# Designing an antibody Fv against UPF0248 protein H5T46_05130

Target sequence: MIKSKNPRDIINEIKWRGLSLEDCEIVYLHRGAPGDRKVVRATEVEKIEGGFMLIGGTMIPFHRILEIRFKGETVFERRRA

Starting Fv, numbered sequentially along each chain: VH: EVQLVQSGAEVKKPGASVKVSCKASGYTITTYETYWVRQAPGQGLEWIGEIDLQFNSLNFNEKFKSRATLTVDTSTSTAYLELSSLRSEDTAVYYCARYDMTGYWGQGTLVTVSS VL: DIQMTQSPSSLSASVGDRVTITCKASQNIDNYLAWFQQKPGKAPKGLIYSADILESGVPSRFSGSGSGTDFTLTISSLQPEDFATYYCQQYFYLPYTFGQGTKVEIK

Modelled complex:
Amino acid sequence: MIKSKNPRDIINEIKWRGLSLEDCEIVYLHRGAPGDRKVVRATEVEKIEGGFMLIGGTMIPFHRILEIRFKGETVFERRRA
Amino acid sequence: EVQLVQSGAEVKKPGASVKVSCKASGYTITTYETYWVRQAPGQGLEWIGEIDLQFNSLNFNEKFKSRATLTVDTSTSTAYLELSSLRSEDTAVYYCARYDMTGYWGQGTLVTVSS
Amino acid sequence: DIQMTQSPSSLSASVGDRVTITCKASQNIDNYLAWFQQKPGKAPKGLIYSADILESGVPSRFSGSGSGTDFTLTISSLQPEDFATYYCQQYFYLPYTFGQGTKVEIK
Repeated sequence: MIKSKNPRDIINEIKWRGLSLEDCEIVYLHRGAPGDRKVVRATEVEKIEGGFMLIGGTMIPFHRILEIRFKGETVFERRRA
Repeated sequence: EVQLVQSGAEVKKPGASVKVSCKASGYTITTYETYWVRQAPGQGLEWIGEIDLQFNSLNFNEKFKSRATLTVDTSTSTAYLELSSLRSEDTAVYYCARYDMTGYWGQGTLVTVSS
Repeated sequence: DIQMTQSPSSLSASVGDRVTITCKASQNIDNYLAWFQQKPGKAPKGLIYSADILESGVPSRFSGSGSGTDFTLTISSLQPEDFATYYCQQYFYLPYTFGQGTKVEIK
């Protein structure tokens, strides 16, 4: 269903297809959180700037995104290097 | 059908300002980012900036940041680029485009800056 | 700023030929790479985004590949209507930057 393969394009595809950003979860690397991960909904993204997103006043690079889920299904997952 | 229709060509003197309009139809303008790009005669493409009302985002190429203003009028579904303190090197065709799949562009607006 | 270098700057090919255009980024841009087609006197038209995803309505003879710094646009069987200039663009770091263009001429 979702065609896009990177976090920015996935979030934008959800928007312009009229799907709900409330159904989109973003999992990113966050040192200090349980499991060094944090989960937010795409509605919490305040700004997108190139390969970065602003959440809670912090610029998070998209390369720190580990997974994006839409309605519980994984639509993006970062491969282990 | 998605369309972006821009305002007509403009001739300006150095030091003036220009305001280019971009009327969107066939989609909800607030759902997508709007890009602004220019192309000087015989040259390649240069990104000016972007505006996205849903993410409350407004980003510029630093080259233009002090002189460019991007706005959207949601009641008329129209995006605007205003460029002030014009110079001869600002002579170019200015395009608006809908960011998402890079497939929809306005027809371009030629701005000529000459004394 | 990230430099996007296209090769070749121009080429001539016959209808039916396979055409390959390359684009090299000065830094890693993951797959945040788009390809555009521009015909003389016209606005650019998007072909590919995310390095390898075809825009809706783009003929299947167009394909993209690559990630990181090295990217390729391929036209598998060149058609007369493919005469145009092709640009790559990165949208990973501000400012977004375009390659210098590749002019494709039909022999």

All structures and binding effects described here are predicted by computation, and none has been measured.

## Around target W16, R8 and D9

Q: VH Y32 rests against target W16, and VH E50 forms a salt bridge with target R8. What follows from Y to S at position 32 and E to D at position 50?

A: Predicted affinity is higher, and this design becomes the baseline. S32 only grazes W16, and the shorter D50 loses the bridge. VL F92 gains contact with target F62, but the contacts do not clearly explain the improvement.

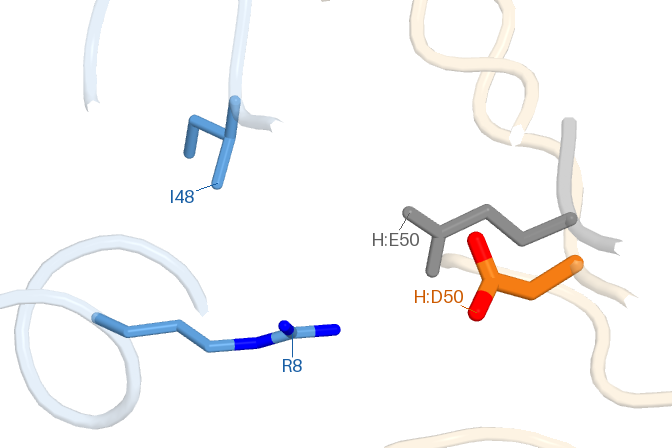
VH E to D at position 50 near target R8 and I48, with the old side chain gray, the new one orange and target residues blue. These views use one predicted model apiece and draw its polar contacts as dashes; the text follows the consensus of the predictions, so the two can differ.

Q: VL framework residue Y49 hydrogen-bonds to target S4 and lies against D9. How does Y to H at position 49 fare?

A: The design has lower predicted affinity. Histidine hardly meets either residue, probably because it lacks tyrosine's reach.

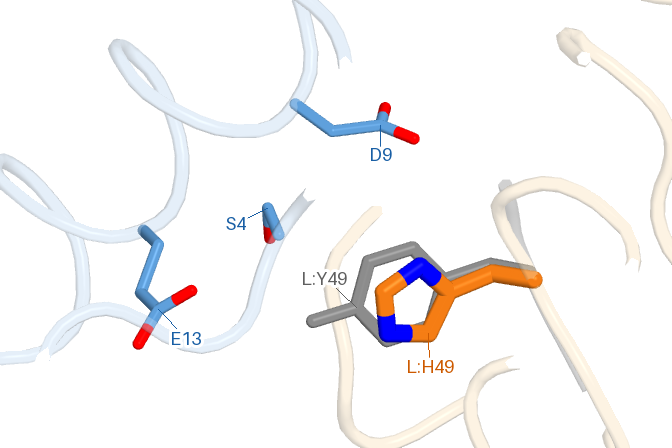
VL Y to H at position 49, with target S4, D9 and E13.

Q: VL N31 hydrogen-bonds to target N6, and VL S50 to both N6 and D9. What about N to Y at position 31 with S to A at position 50?

A: Predicted affinity is much lower, and the complex cannot be modelled reliably. Added bulk at 31 or the missing hydroxyl at 50 could be responsible.

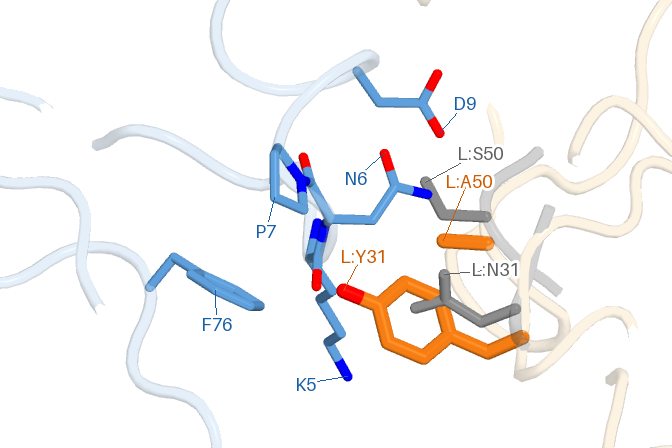
VL N to Y at position 31 and S to A at position 50, overlaid on the earlier pose near target N6 and D9.

Q: VH D100, in CDR-H3, touches target W16. What does D to P at position 100 do?

A: It gives higher predicted affinity and is carried forward. Proline only brushes target D9, so the benefit may come from stiffening the loop or removing a negative charge near that aspartate.

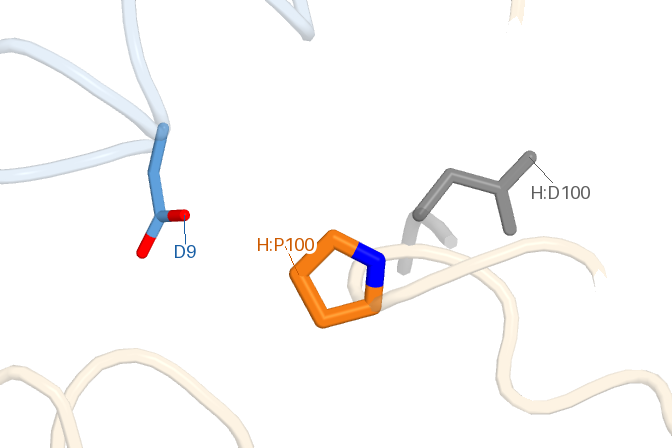
VH D to P at position 100 near target D9, with the old binder overlaid on the new pose.

Q: VH E33 forms a salt bridge with target R8, VH D50 grazes R8, and VL N31 hydrogen-bonds to target N6. What comes of VH E to T at position 33, VH D to E at position 50 and VL N to T at position 31?

A: Predicted affinity is higher, so all three edits enter the baseline. Neither T33 nor E50 bridges to R8, while T31 keeps the N6 bond. VH Y99 gains a hydrogen bond to target D9, and both Y99 and P100 meet W16. This closer CDR-H3 fit may help, though no single edit can be credited.

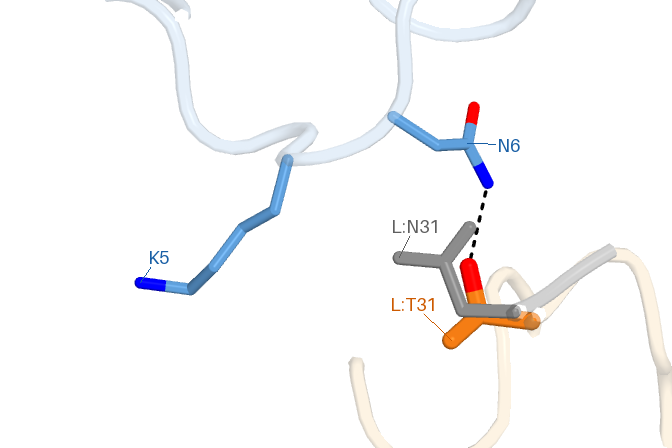
VL N to T at position 31, with target K5 and N6.

## The N6 to R8 stretch and the patch around I48

Q: VH R98 skims target W16. VL Y32 lies against target N6 and R8, hydrogen-bonding to N6 and the R8 backbone. What happens with R to E at position 98 and Y to L at position 32?

A: Predicted affinity is about the same, and the baseline stays. E98 hydrogen-bonds to W16, while L32 keeps only the packing against R8. New bonds from VH T31 and N59 may offset the losses.

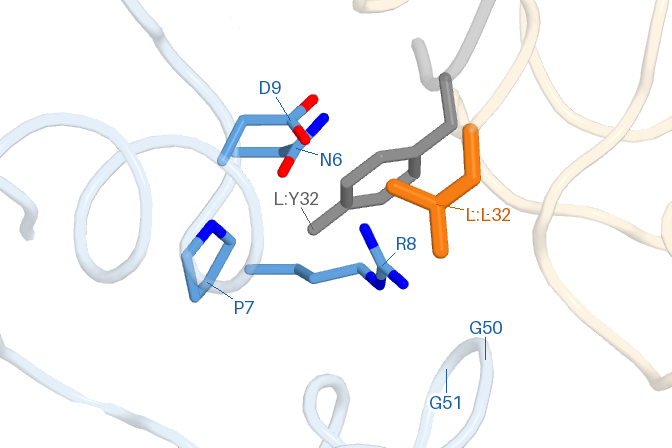
VL Y to L at position 32, with target N6, R8 and their neighbors.

Q: VH T33 grazes target N12 and K15, and VH F55 nestles among target I11, K15, L21, V45 and I48. VL Y49 contacts target S4, D9 and W16. What results from T to P at position 33, F to K at position 55 and Y to S at position 49?

A: The design has far lower predicted affinity, with no dependable binding arrangement. Lysine seems ill suited to a largely hydrophobic patch beside K15, but the proline or the lost tyrosine could also be the cause.

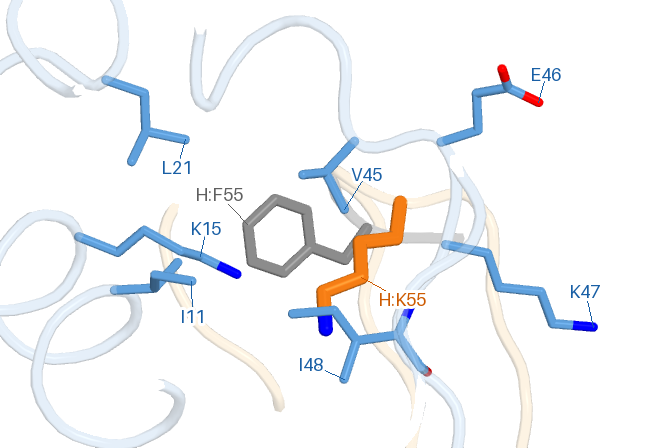
VH F to K at position 55, overlaid on the earlier pose among target I11, K15, L21, V45 and I48.

Q: VH S57 hydrogen-bonds to the target I48 backbone. VL Y49 lies against target D9, and VL Y91 hydrogen-bonds to it. How do S to T at position 57, Y to E at position 49 and Y to F at position 91 perform together?

A: Predicted affinity is much lower. T57 keeps its bond, but E49 brings a negative charge close to D9, and F91 has no hydroxyl to offer it. The two VL edits are the likelier causes.

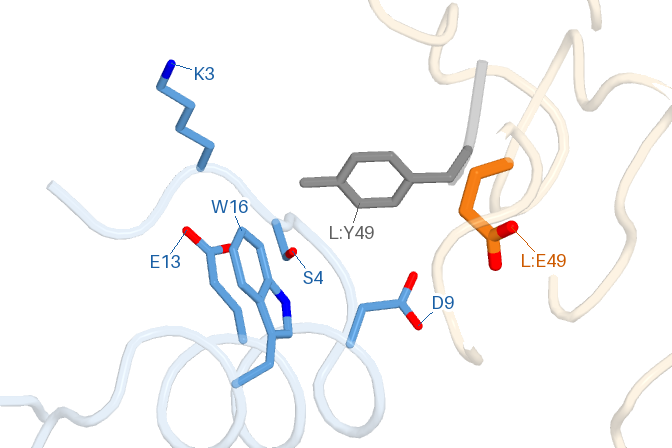
VL Y to E at position 49, with target S4, D9, E13 and W16.

Q: VH P100 sits against target W16, and VL Y32 engages target N6 and R8. What follows from P to W at position 100 and Y to Q at position 32?

A: Far lower affinity is predicted. W100 meets target D9 and N12 instead of W16. Q32 still touches R8 and bonds to the target G50 backbone, but loses N6. A disturbed CDR-H3 or the more polar residue at 32 may be to blame.

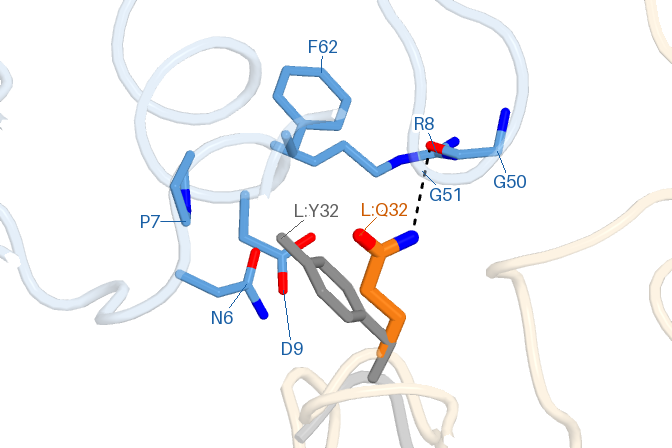
VL Y to Q at position 32, with target N6, R8 and G50.

## VL side chains facing N6, R8 and D9

Q: VL Y32 packs against and hydrogen-bonds to target N6 and R8. What does Y to L at position 32 do alone?

A: Predicted affinity is essentially unchanged, and the baseline keeps tyrosine. Leucine again retains only the R8 packing, and the same VH bonds appear. Nonpolar contact with the arginine may matter more here than the hydrogen bonds.

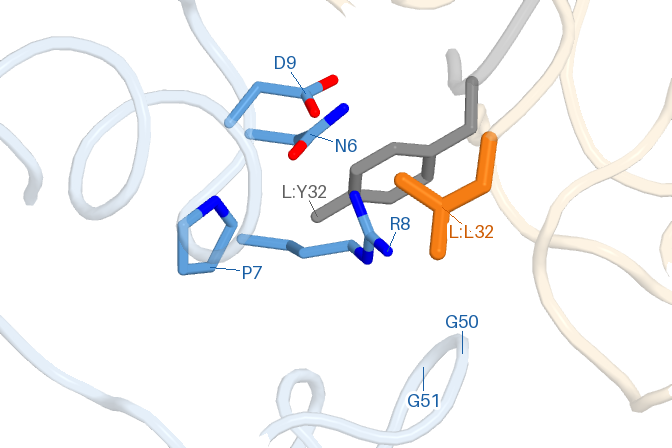
VL Y to L at position 32, beside target N6, P7 and R8.

Q: VL T31 hydrogen-bonds to target N6. What is the effect of T to H at position 31?

A: This edit leaves predicted affinity much lower. Histidine touches N6 without bonding to it, and neighboring VL Y32 loses its N6 bond too. The site seems to favor a small polar side chain, which also fits the earlier result with tyrosine.

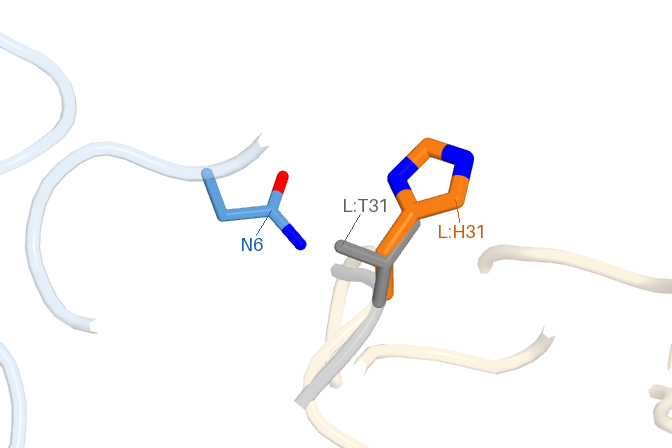
VL T to H at position 31, with target N6.

Q: VL Y32 contacts target N6 and bonds to the R8 backbone. How does Y to H at position 32 compare?

A: Predicted affinity is lower. H32 keeps the N6 bond and touches both residues, but loses the backbone bond. Leucine loses that bond at no net cost, so histidine's greater polarity is a more plausible explanation.

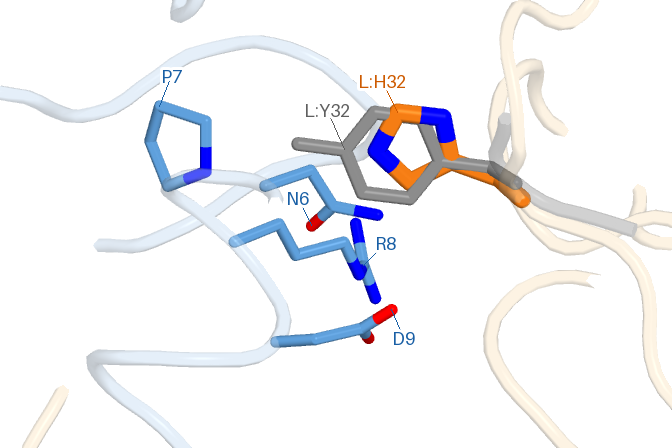
VL Y to H at position 32, with target N6, R8 and D9.

Q: VL Y91 lies against target D9 and hydrogen-bonds to it, while its backbone bonds to R8. What about Y to Q at position 91?

A: The result is lower predicted affinity. Q91 preserves the backbone bond but loses both D9 contacts, suggesting that the ring and its hydroxyl suit this aspartate.

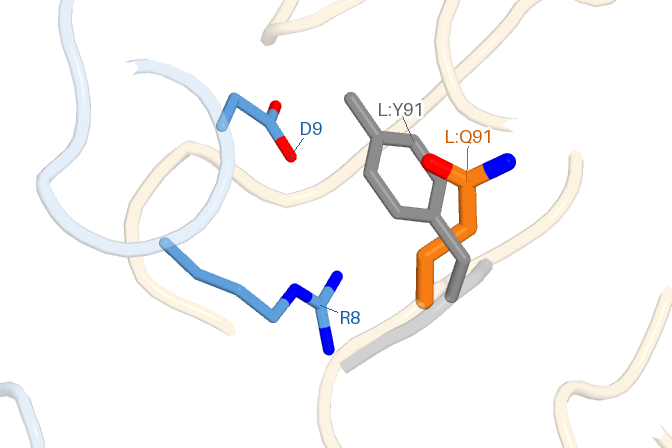
VL Y to Q at position 91, with target R8 and D9.

## VH loops and their VL neighbors

Q: VH T28 has no lasting target contact, VH Q54 rests against target K15, and VH R98 skims target W16. What comes of T to S at position 28, Q to K at position 54 and R to E at position 98?

A: Predicted affinity hardly moves, so the baseline stands. Each new residue makes much the same contacts as the old one, which suggests that these positions are tolerant.

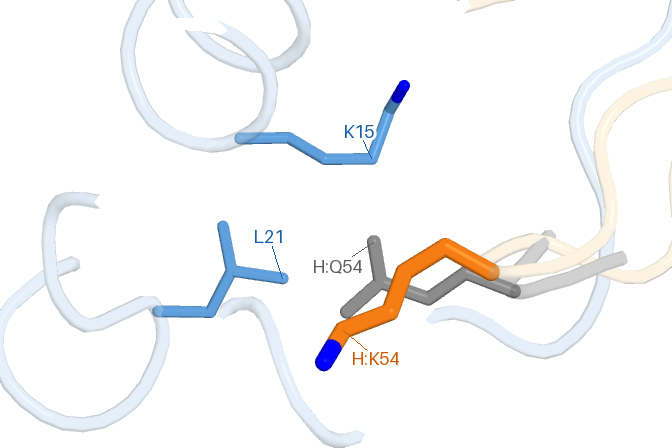
VH Q to K at position 54, with target K15 and L21.

Q: VH N59 brushes target I48 and E49, and VH Y99 touches target N12 and W16. Both Y99 and VL Y91 hydrogen-bond to target D9. What happens with N to D at position 59, Y to P at position 99 and Y to F at position 91?

A: Much lower affinity is predicted. D59 forms a salt bridge with target K47 but sits near the like-charged E49. P99 keeps only W16, and F91 just grazes R8. Removing two hydroxyls from D9 probably contributes.

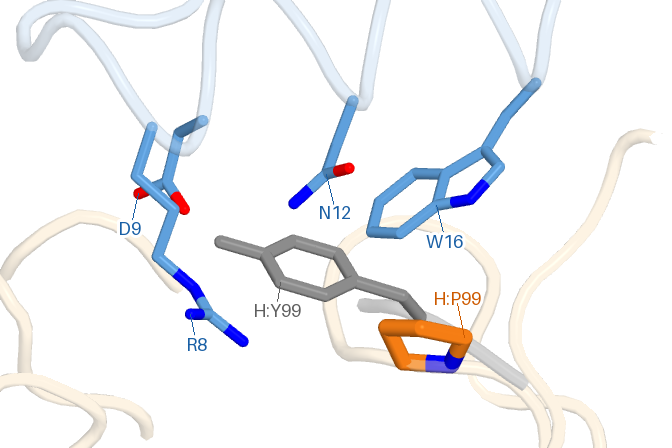
VH Y to P at position 99, with target R8, D9, N12 and W16.

Q: VH S57 hydrogen-bonds to the target I48 backbone. What does S to R at position 57 do?

A: Predicted affinity is lower. Arginine touches I48 without the bond and brings positive charge near target R8, where repulsion is likely. VL F92 also loses its backbone bond to target G51.

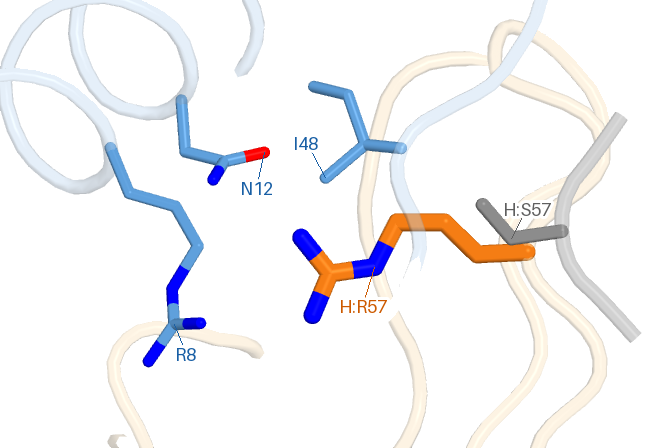
VH S to R at position 57, with target R8, N12 and I48.

Q: VH T33 lightly touches target N12 and K15, and VL T31 hydrogen-bonds to target N6. How do T to E at position 33 and T to N at position 31 fare?

A: Restoring these starting residues gives lower predicted affinity. N31 bonds to N6, and VH E33 and E50 both regain salt bridges to target R8. The cost of stripping water from these charges may cancel their benefit, though the two edits cannot be separated.

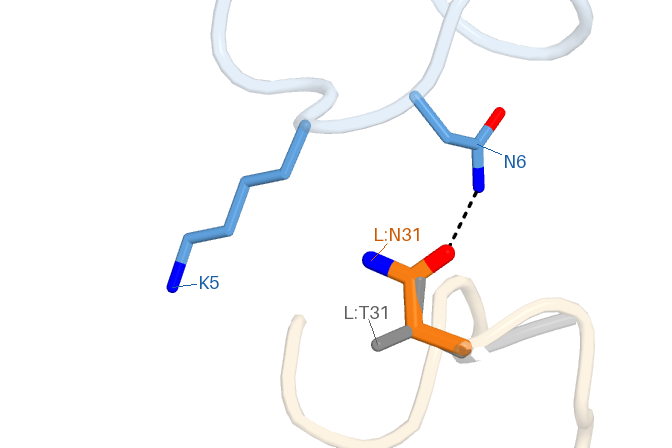
VL T to N at position 31, with target K5 and N6.

## The resulting interface

The best design has far higher predicted affinity than the start and a confidently modelled interface. It carries VH S32, T33 and P100 and VL T31, with VH position 50 back to its original glutamate.

Final Fv: VH: EVQLVQSGAEVKKPGASVKVSCKASGYTITTSTTYWVRQAPGQGLEWIGEIDLQFNSLNFNEKFKSRATLTVDTSTSTAYLELSSLRSEDTAVYYCARYPMTGYWGQGTLVTVSS VL: DIQMTQSPSSLSASVGDRVTITCKASQNIDTYLAWFQQKPGKAPKGLIYSADILESGVPSRFSGSGSGTDFTLTISSLQPEDFATYYCQQYFYLPYTFGQGTKVEIK

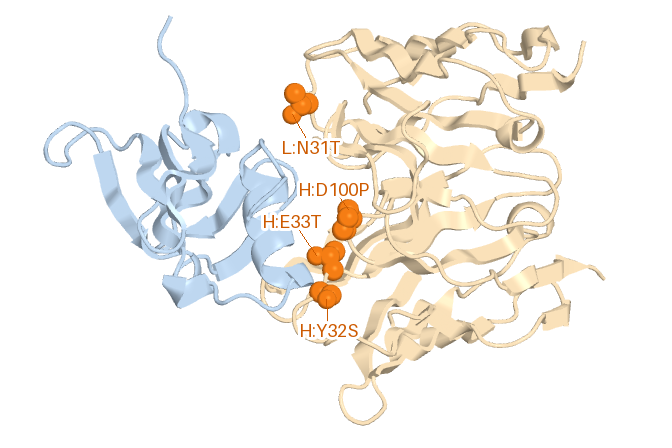
The final complex, with the target pale blue, the binder pale orange and side chains that differ from the start as orange spheres.

The predictions favor tyrosines around target D9, at VL 49 and 91 and probably VH 99. They favor a small polar residue at VL 31 facing target N6, tyrosine or leucine at VL 32 against R8, and proline at VH 100 beside W16.

VH S57 supplies a hydroxyl for the target I48 backbone. VH F55 covers the hydrophobic patch and VL S50 bonds to N6, though neither is edited alone. The unedited VH D52 pairs with target K15.

The predictions argue against rings at VL 31, histidine at VL 32 or 49, positive charge near target R8 and probably negative charge near D9. Salt bridges to R8 appear dispensable, as the best design has none.